The surface in play is an exposed strand, the loops at its ends and a nearby helix on coenzyme PQQ synthesis protein D (PqqD) from Chloroflexota. A nanobody covers it, mainly with its CDR3 loop. Nothing here comes from a binding experiment: every structure and outcome is computed.

Target sequence: MELHNSKLSRNEDFVFRRIVEEMVLVPIRQNVAELDSIYTLNELGAFIWEQLESPRSHAELEEAILAEYEIDAETVRTDLASFIEALLRIGAVEEV

Starting nanobody: QVQLQESGGGLVQAGGSLRLSCAASGSDRPMDLMGWYRQAPGKLRELVAAIFIGGGANYADSVKGRFTISRDNAKNTVYLQMNSLKAEDTAVYYCNAQQFYTFINAEYWGQGTQVTVSS

A model of the two together, with the target as the first chain:
Amino acid sequence: MELHNSKLSRNEDFVFRRIVEEMVLVPIRQNVAELDSIYTLNELGAFIWEQLESPRSHAELEEAILAEYEIDAETVRTDLASFIEALLRIGAVEEV
Amino acid sequence: QVQLQESGGGLVQAGGSLRLSCAASGSDRPMDLMGWYRQAPGKLRELVAAIFIGGGANYADSVKGRFTISRDNAKNTVYLQMNSLKAEDTAVYYCNAQQFYTFINAEYWGQGTQVTVSS
Repeated sequence: MELHNSKLSRNEDFVFRRIVEEMVLVPIRQNVAELDSIYTLNELGAFIWEQLESPRSHAELEEAILAEYEIDAETVRTDLASFIEALLRIGAVEEV
Repeated sequence: QVQLQESGGGLVQAGGSLRLSCAASGSDRPMDLMGWYRQAPGKLRELVAAIFIGGGANYADSVKGRFTISRDNAKNTVYLQMNSLKAEDTAVYYCNAQQFYTFINAEYWGQGTQVTVSS
């Protein structure tokens, strides 16, 4: 997989809304009122989402979060990959 | 997929007691946070009590001293012991659970169980 080299961009069909310290990702084209589960971006997730206001590579996102937060580099490397894969799967971000 | 199943609701006289239970299934580890919300007709859903995986608990002011939240992590189950019930406690009670991840929080809701306190 070449996620480290390709750029990622937000899908315009998704919106976000800041609620206190969390950002709720709400798909325009999906009915989030089907209410067994709700996924929200926490502070670290919201930071990544904000970085994607412009296209960013996986490596650029990793560097940005490590520069801003005291978080273990291996944790970022592993969990950021899983997070980006989830965003790609639901269509919240796209490769550009 | 995580699912929450409530039980223990019903009709009770004012001053009486009920014990609610909620079991989470479909998760490979205990929920980081479990709790109860309630919603009376025509009102917004409000937090009643919540308990972290480590046992720290928080209560709404209106139920402090009357309600006790507890959990059994091995059963992935949260309980709400409701004593000295008042008519104002009448509501649908919803189980809520959250799992915290590095970049996201997942939140799950039960279908709700009716609690009716008659005077």

Numbering is sequential along each chain, not by an antibody scheme. The binder's Phe103, Asn105, Glu107 and Trp109 form backbone hydrogen bonds with the target's Asn42, Thr40, Ile38 and Asp36, respectively, pairing like strands in a sheet. Each round makes one replacement in the reference, the best design so far, and is compared with it.

## Round 1: Asn105Phe

The binder's Asn105 pairs through its backbone with the target's Thr40. What happens with a large aromatic side chain here?

Prediction: The variant ranks lower, and the starting design remains the reference. No reliable binding arrangement emerges. The ring may be hard to accommodate beside the paired strands.

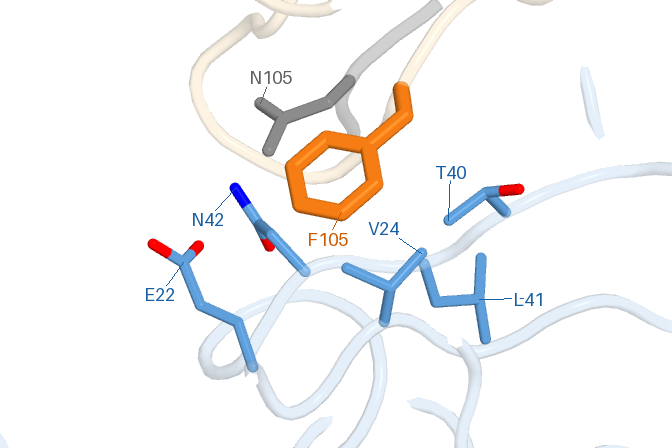
Asn105Phe near the target's Val24, Thr40 and Asn42, with the old side chain gray, the new one orange and target residues blue. Here and below, any dashes link polar atoms that lie close in one sampled model; the text goes by what most predictions agree on, which may be fewer bonds.

## Round 2: Phe103Pro

The binder's Phe103 bonds to the backbone of the target's Asn42, while its ring contacts Leu44, Gly45, Ile48, Ile65, Asp79, Leu80 and Phe83. How does proline fare in its place?

Prediction: Predicted affinity falls sharply, so the reference stays. The binder's placement becomes uncertain. Proline lacks an amide hydrogen and restricts the backbone, either of which could upset the pairing with Asn42.

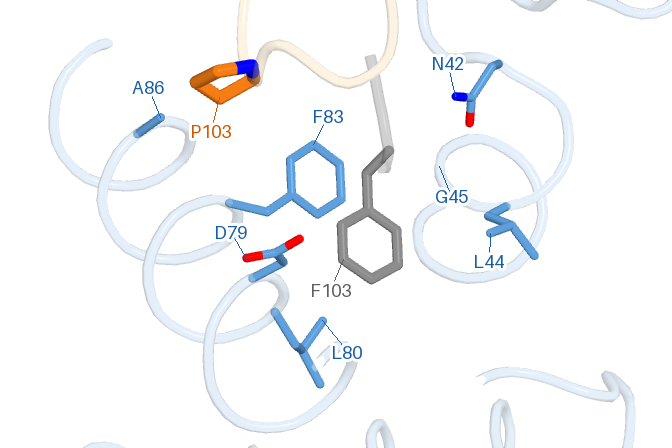
Phe103Pro laid onto the earlier design's pose, near the target's Asn42, Leu44 and Phe83.

## Round 3: Glu107Trp

The binder's Glu107 makes backbone contact with the target's Ile38. What does trading its charge for tryptophan's broad ring do?

Prediction: The replacement is predicted to destabilize the complex and is dropped. There is no dependable model of the contacts, though the ring's bulk may disturb the strand pairing.

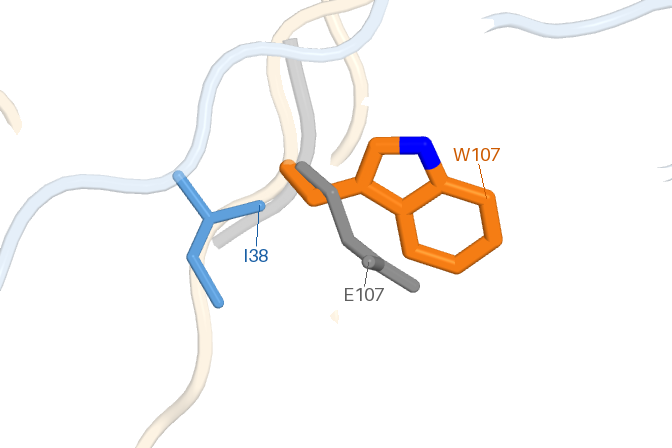
Glu107Trp beside the target's Ile38.

## Round 4: Phe103Gly

The binder's Phe103 has its ring among the target's Leu44, Ile48, Leu80, Phe83 and their neighbors, and its backbone paired with Asn42. What follows from removing the side chain altogether?

Prediction: The variant is predicted to bind far better and becomes the reference.

Gly103 keeps the backbone bond to Asn42, and the binder shifts. Its Tyr101 now lies against the target's Ala86 and Arg89, and its Asp28, in CDR1, forms a salt bridge with Arg89. The binder's Tyr101 and Thr102 lose their hydrogen bonds to Asn42, and Thr102 also loses its bond to Asp79. The ring, for all its contacts, may have kept the loop from a better fit that small, flexible glycine allows.

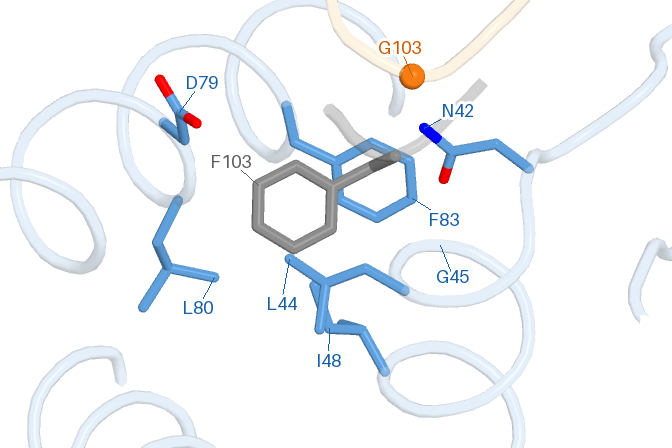
Phe103Gly with the target's Asn42, Leu44, Ile48, Leu80 and Phe83.

## Round 5: Thr102Phe

The binder's Thr102 now rests against Asp79 and Ser82 on the target's helix. How does phenylalanine suit this spot?

Prediction: It ranks far lower and is not kept. The complex cannot be modelled with confidence. A small polar side chain probably matches these polar neighbors better than a large hydrophobic ring.

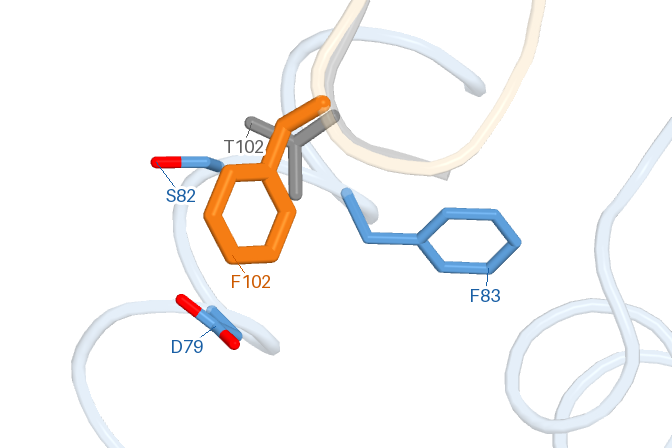
Thr102Phe laid onto the earlier design's pose, beside the target's Asp79, Ser82 and Phe83.

## Round 6: Tyr108Val

The binder's Tyr108 lies against Ser37 and Tyr39 on the target's strand. What is the effect of valine, a residue common in strands?

Prediction: The replacement is predicted to diminish binding, and tyrosine stays. Val108 only grazes the target's Asp36 and Ser37. It seems too short to reach Tyr39.

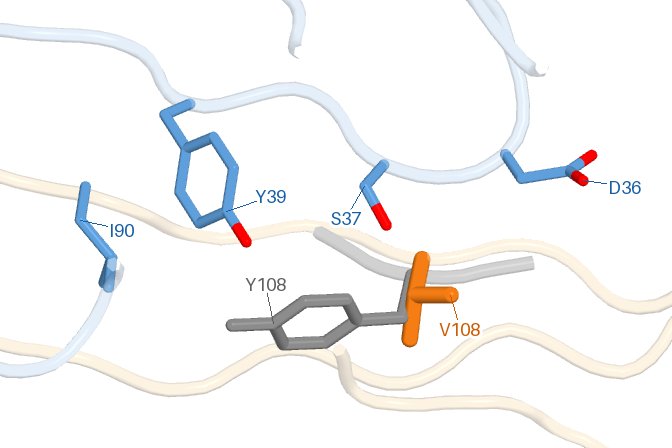
Tyr108Val near the target's Asp36, Ser37 and Tyr39.

## Round 7: Tyr101Gln

The binder's Tyr101 covers Ala86, Arg89 and Ile90 on the target's helix. Can glutamine, polar and flexible, do the same job?

Prediction: Predicted affinity falls steeply, leaving the reference unchanged. No trustworthy pose is found. Glutamine probably lacks the flat, nonpolar face needed to cover this patch.

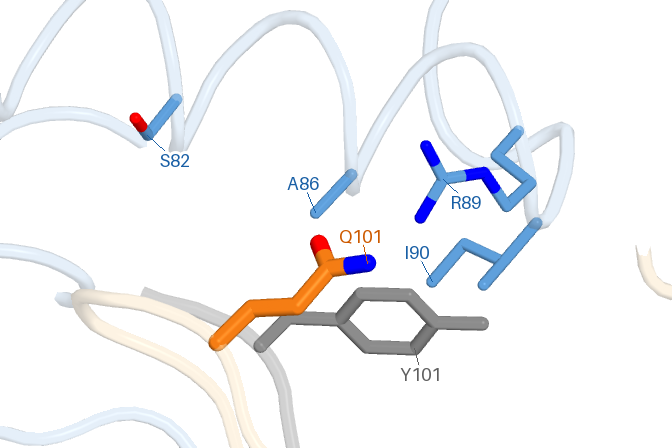
Tyr101Gln near the target's Ala86, Arg89 and Ile90.

## Round 8: Gly103Lys

The binder's Gly103 meets the target's Asn42 through backbone alone. What does a long, positively charged side chain do here?

Prediction: The variant is predicted to bind far worse and is set aside. Its position on the target is unresolved. The shifted loop may leave little room for a side chain, and a charge would be costly near the target's hydrophobic Phe83.

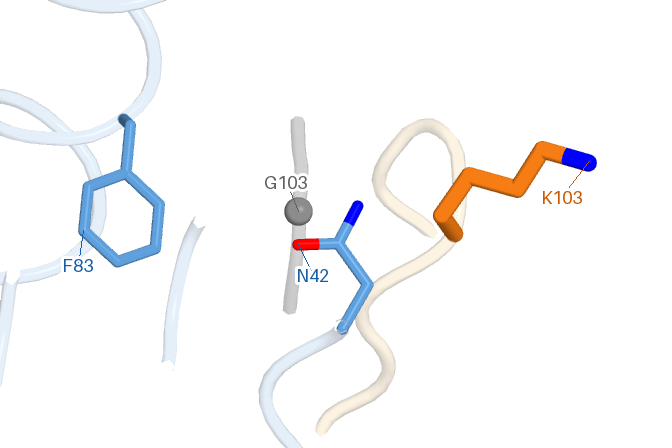
Gly103Lys laid onto the earlier design's pose, near the target's Asn42 and Phe83.

## Round 9: Gly103Val

The same binder glycine, paired with the target's Asn42, now becomes valine. How does a compact, uncharged side chain fare?

Prediction: Valine ranks far lower, so glycine stays. Again the binder has no well-defined placement. Charge alone therefore cannot explain the pattern at this position, and the shifted loop probably depends on glycine's size or backbone freedom.

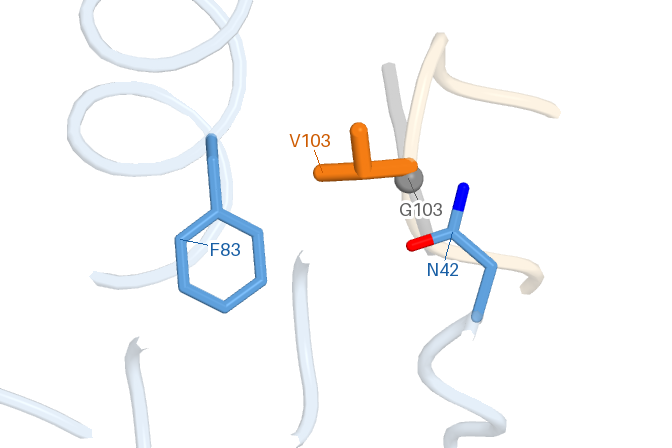
Gly103Val near the target's Asn42 and Phe83.

## Round 10: Tyr101Phe

The binder's Tyr101 contacts the target's Ala86, Arg89 and Ile90. Phenylalanine keeps the ring and omits the hydroxyl. Does the difference matter?

Prediction: Predicted affinity is about level, and the reference keeps tyrosine. Phe101 still sits against Ala86 and Arg89, though no longer Ile90. Together with the glutamine result, this suggests that the ring matters and the hydroxyl adds little.

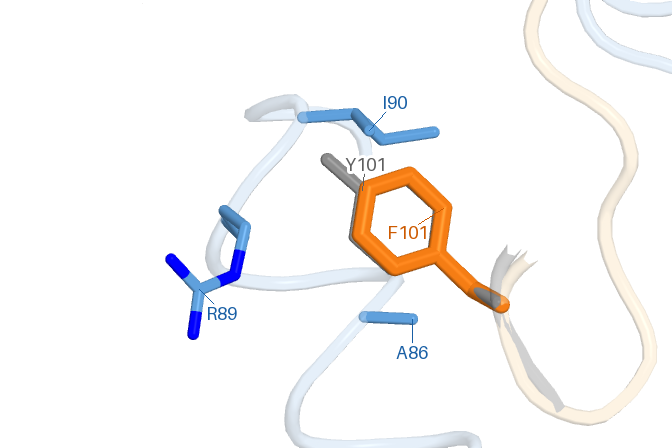
Tyr101Phe with the target's Ala86, Arg89 and Ile90.

## Round 11: Asn105Thr

The binder's Asn105 still pairs with the backbone of the target's Thr40. What changes with threonine, which is also small and polar but branches next to the backbone?

Prediction: The replacement is predicted to stabilize the complex and joins Gly103 in the reference. Thr105 keeps the pairing with Thr40, and the binder's Thr102 gains contact with the target's Phe83. Threonine favors extended backbones, so it may steady the strand without the bulk of phenylalanine.

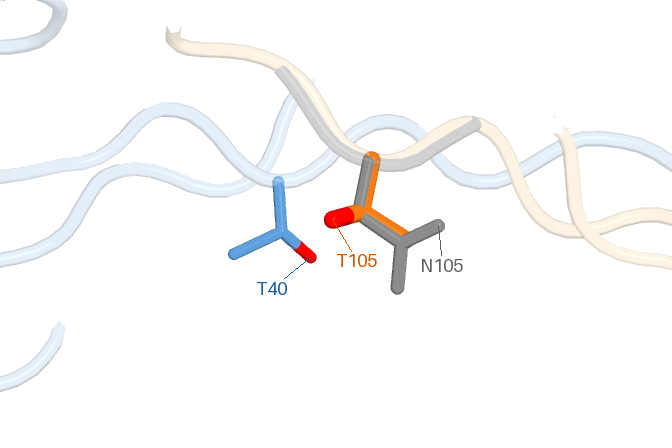
Asn105Thr beside the target's Thr40.

## Round 12: Tyr108Ser

The binder's Tyr108 spans the target's Ser37 and Tyr39. What happens with serine, which offers a hydroxyl but no ring?

Prediction: The variant is predicted to bind much worse and is discarded. Ser108 only brushes the target's Asp36, and a new contact between the binder's Glu107 and the target's Ile38 does not compensate. With valine also ranking below tyrosine, the ring's reach across the strand appears important.

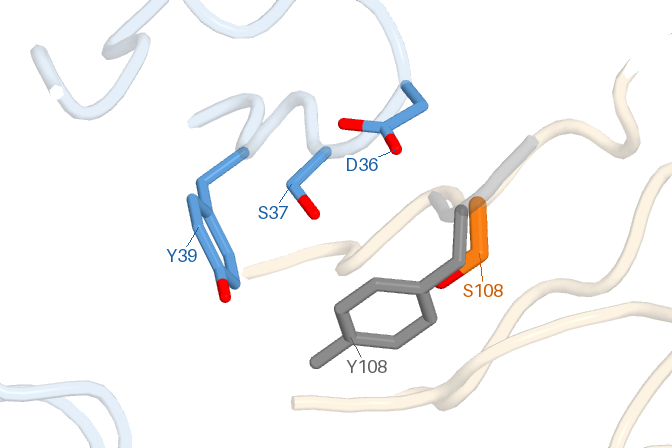
Tyr108Ser near the target's Asp36, Ser37 and Tyr39.

## Round 13: Ala106Gly

The binder's Ala106 sets its methyl group against the target's Tyr39. What does glycine do at this position?

Prediction: Predicted affinity falls, so alanine remains. Gly106 makes only faint contact with the target's Ile38 and Tyr39. The binder's Tyr108 gains a hydrogen bond to Tyr39, and its Tyr101 trades the target's Arg89 for Ile90. Losing the methyl probably leaves a gap and loosens the paired strand.

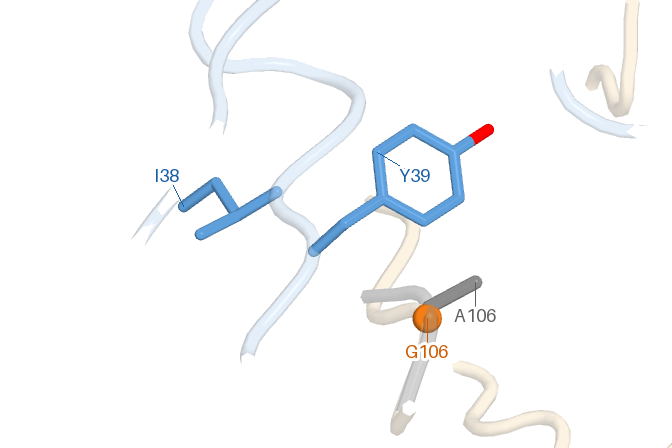
Ala106Gly beside the target's Ile38 and Tyr39.

## Round 14: Ile104Tyr

The binder's Ile104 nestles between the target's strand and helix, touching Tyr39, Leu41, Phe83, Ala86 and Leu87. How does tyrosine suit this hydrophobic pocket?

Prediction: The replacement is predicted to destabilize the complex severely and is not adopted. No convincing bound model results. The rigid ring is probably too long for the pocket, and its hydroxyl would be awkward to bury.

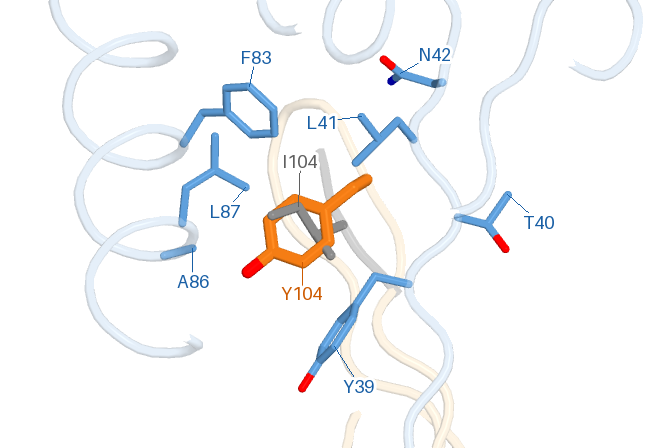
Ile104Tyr among the target's Tyr39, Leu41, Phe83, Ala86 and Leu87.

## Round 15: Ile104Leu

In the same target pocket, lined by Tyr39, Leu41, Phe83, Ala86 and Leu87, the binder's Ile104 becomes leucine. Does branching matter when size stays the same?

Prediction: The two rank about equally, and isoleucine is retained. Leu104 keeps only the contacts with Leu41 and Phe83, and the binder's Thr102 loses touch with Phe83. The thinner contacts do not explain the level result, but hydrophobic bulk of this size may be enough.

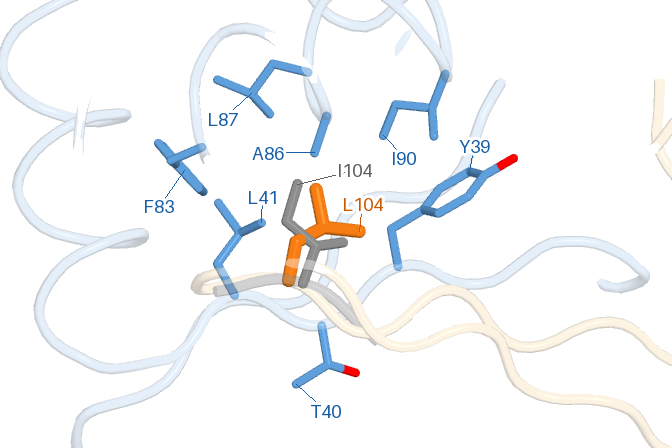
Ile104Leu among the target's Tyr39, Leu41, Phe83, Ala86 and Leu87.

## Round 16: Glu107Thr

The binder's Glu107 is hydrogen-bonded to the backbone of the target's Ile38. What comes of a shorter, neutral threonine?

Prediction: Predicted binding is essentially unchanged, as is the reference. Thr107 preserves the bond to Ile38. This position seems to work through its backbone and to need no charge, although it does not welcome tryptophan.

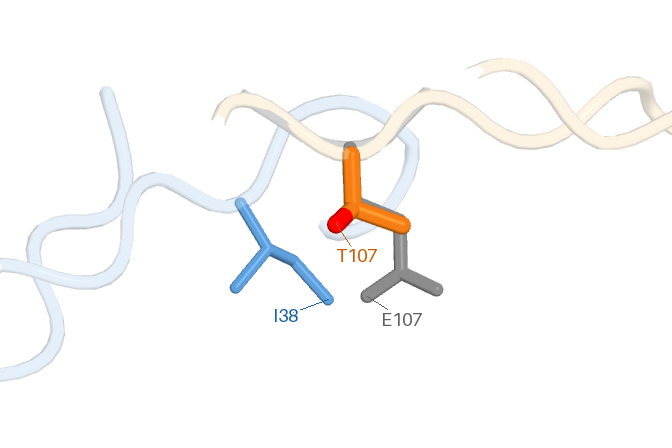
Glu107Thr beside the target's Ile38.

## Round 17: Tyr101Arg

In the current reference, the binder's Tyr101 leans on the target's Ala86 and Arg89. How does arginine, with its flat, charged tip, compare?

Prediction: It is predicted to diminish binding greatly, and tyrosine stays. The model leaves the binder's position in doubt. Like glutamine, arginine lacks an aromatic ring, and the target's Arg89 may also repel it.

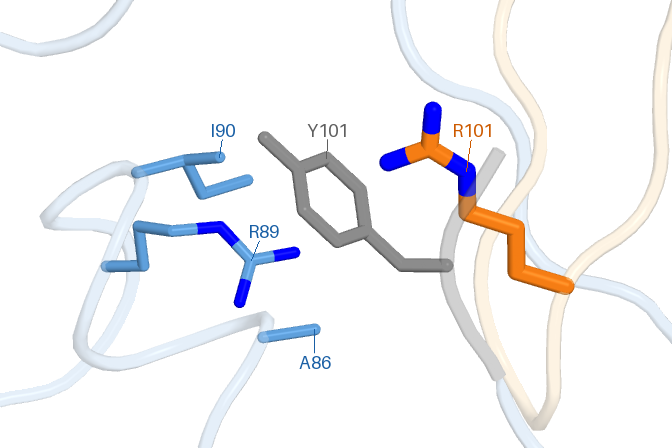
Tyr101Arg near the target's Ala86, Arg89 and Ile90.

## Round 18: Ile104Trp

The binder's Ile104 contacts the target's Tyr39, Leu41, Phe83, Ala86 and Leu87. What does tryptophan, with its larger hydrophobic surface, do here?

Prediction: The variant ranks far lower and is not carried forward. No reliable complex is obtained. Since leucine is tolerated and neither large aromatic is, the pocket probably has a size limit.

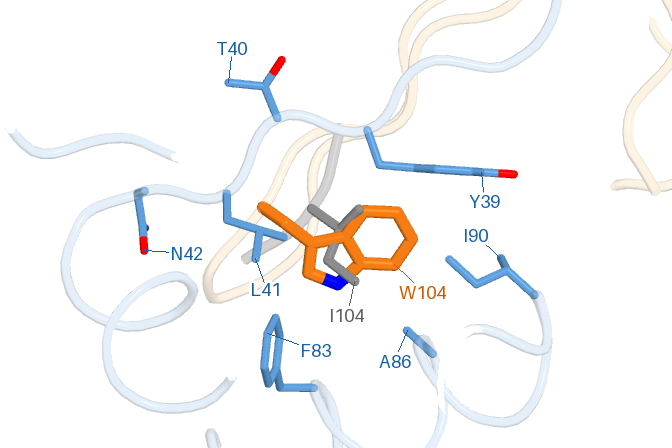
Ile104Trp among the target's Tyr39, Leu41, Phe83 and Ala86.

## What this target wants

The best design overall combines Phe103Gly and Asn105Thr. It is predicted to bind far better than the starting nanobody, with a confidently modelled interface.

Final nanobody: QVQLQESGGGLVQAGGSLRLSCAASGSDRPMDLMGWYRQAPGKLRELVAAIFIGGGANYADSVKGRFTISRDNAKNTVYLQMNSLKAEDTAVYYCNAQQFYTGITAEYWGQGTQVTVSS

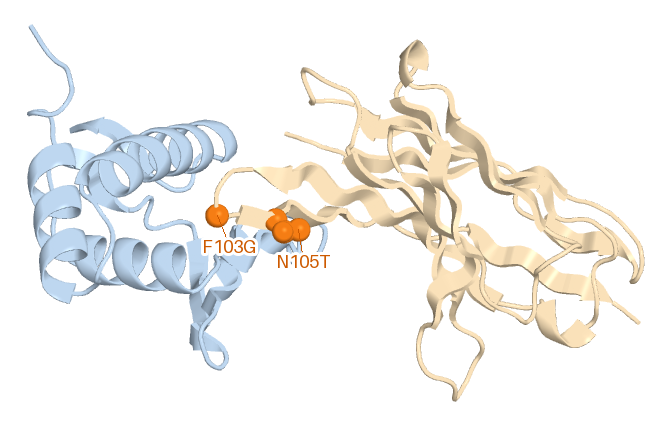
The whole final complex, with the target pale blue, the binder pale orange and the side chains that differ from the start as orange spheres.

The predictions favor a binder strand whose positions 103, 105, 107 and 109 pair with the target's Asn42, Thr40, Ile38 and Asp36. They prefer glycine at 103 and threonine at 105, while glutamate and threonine serve equally at 107.

Side chains supply the rest of the modelled fit. Binder position 104 wants isoleucine or leucine in the pocket by the target's Leu41 and Phe83. Position 101 wants tyrosine or phenylalanine against Ala86 and Arg89. The binder's Ala106 and Tyr108 cover the target's Tyr39, and its small Thr102 sits against Ser82 and Phe83. The binder's Asp28 adds a salt bridge to the target's Arg89, though its contribution is not tested separately.

The predictions argue against large aromatics at binder positions 102, 104, 105 and 107, any of the tested alternatives to glycine at 103, glutamine or arginine at 101, and smaller side chains at 106 or 108.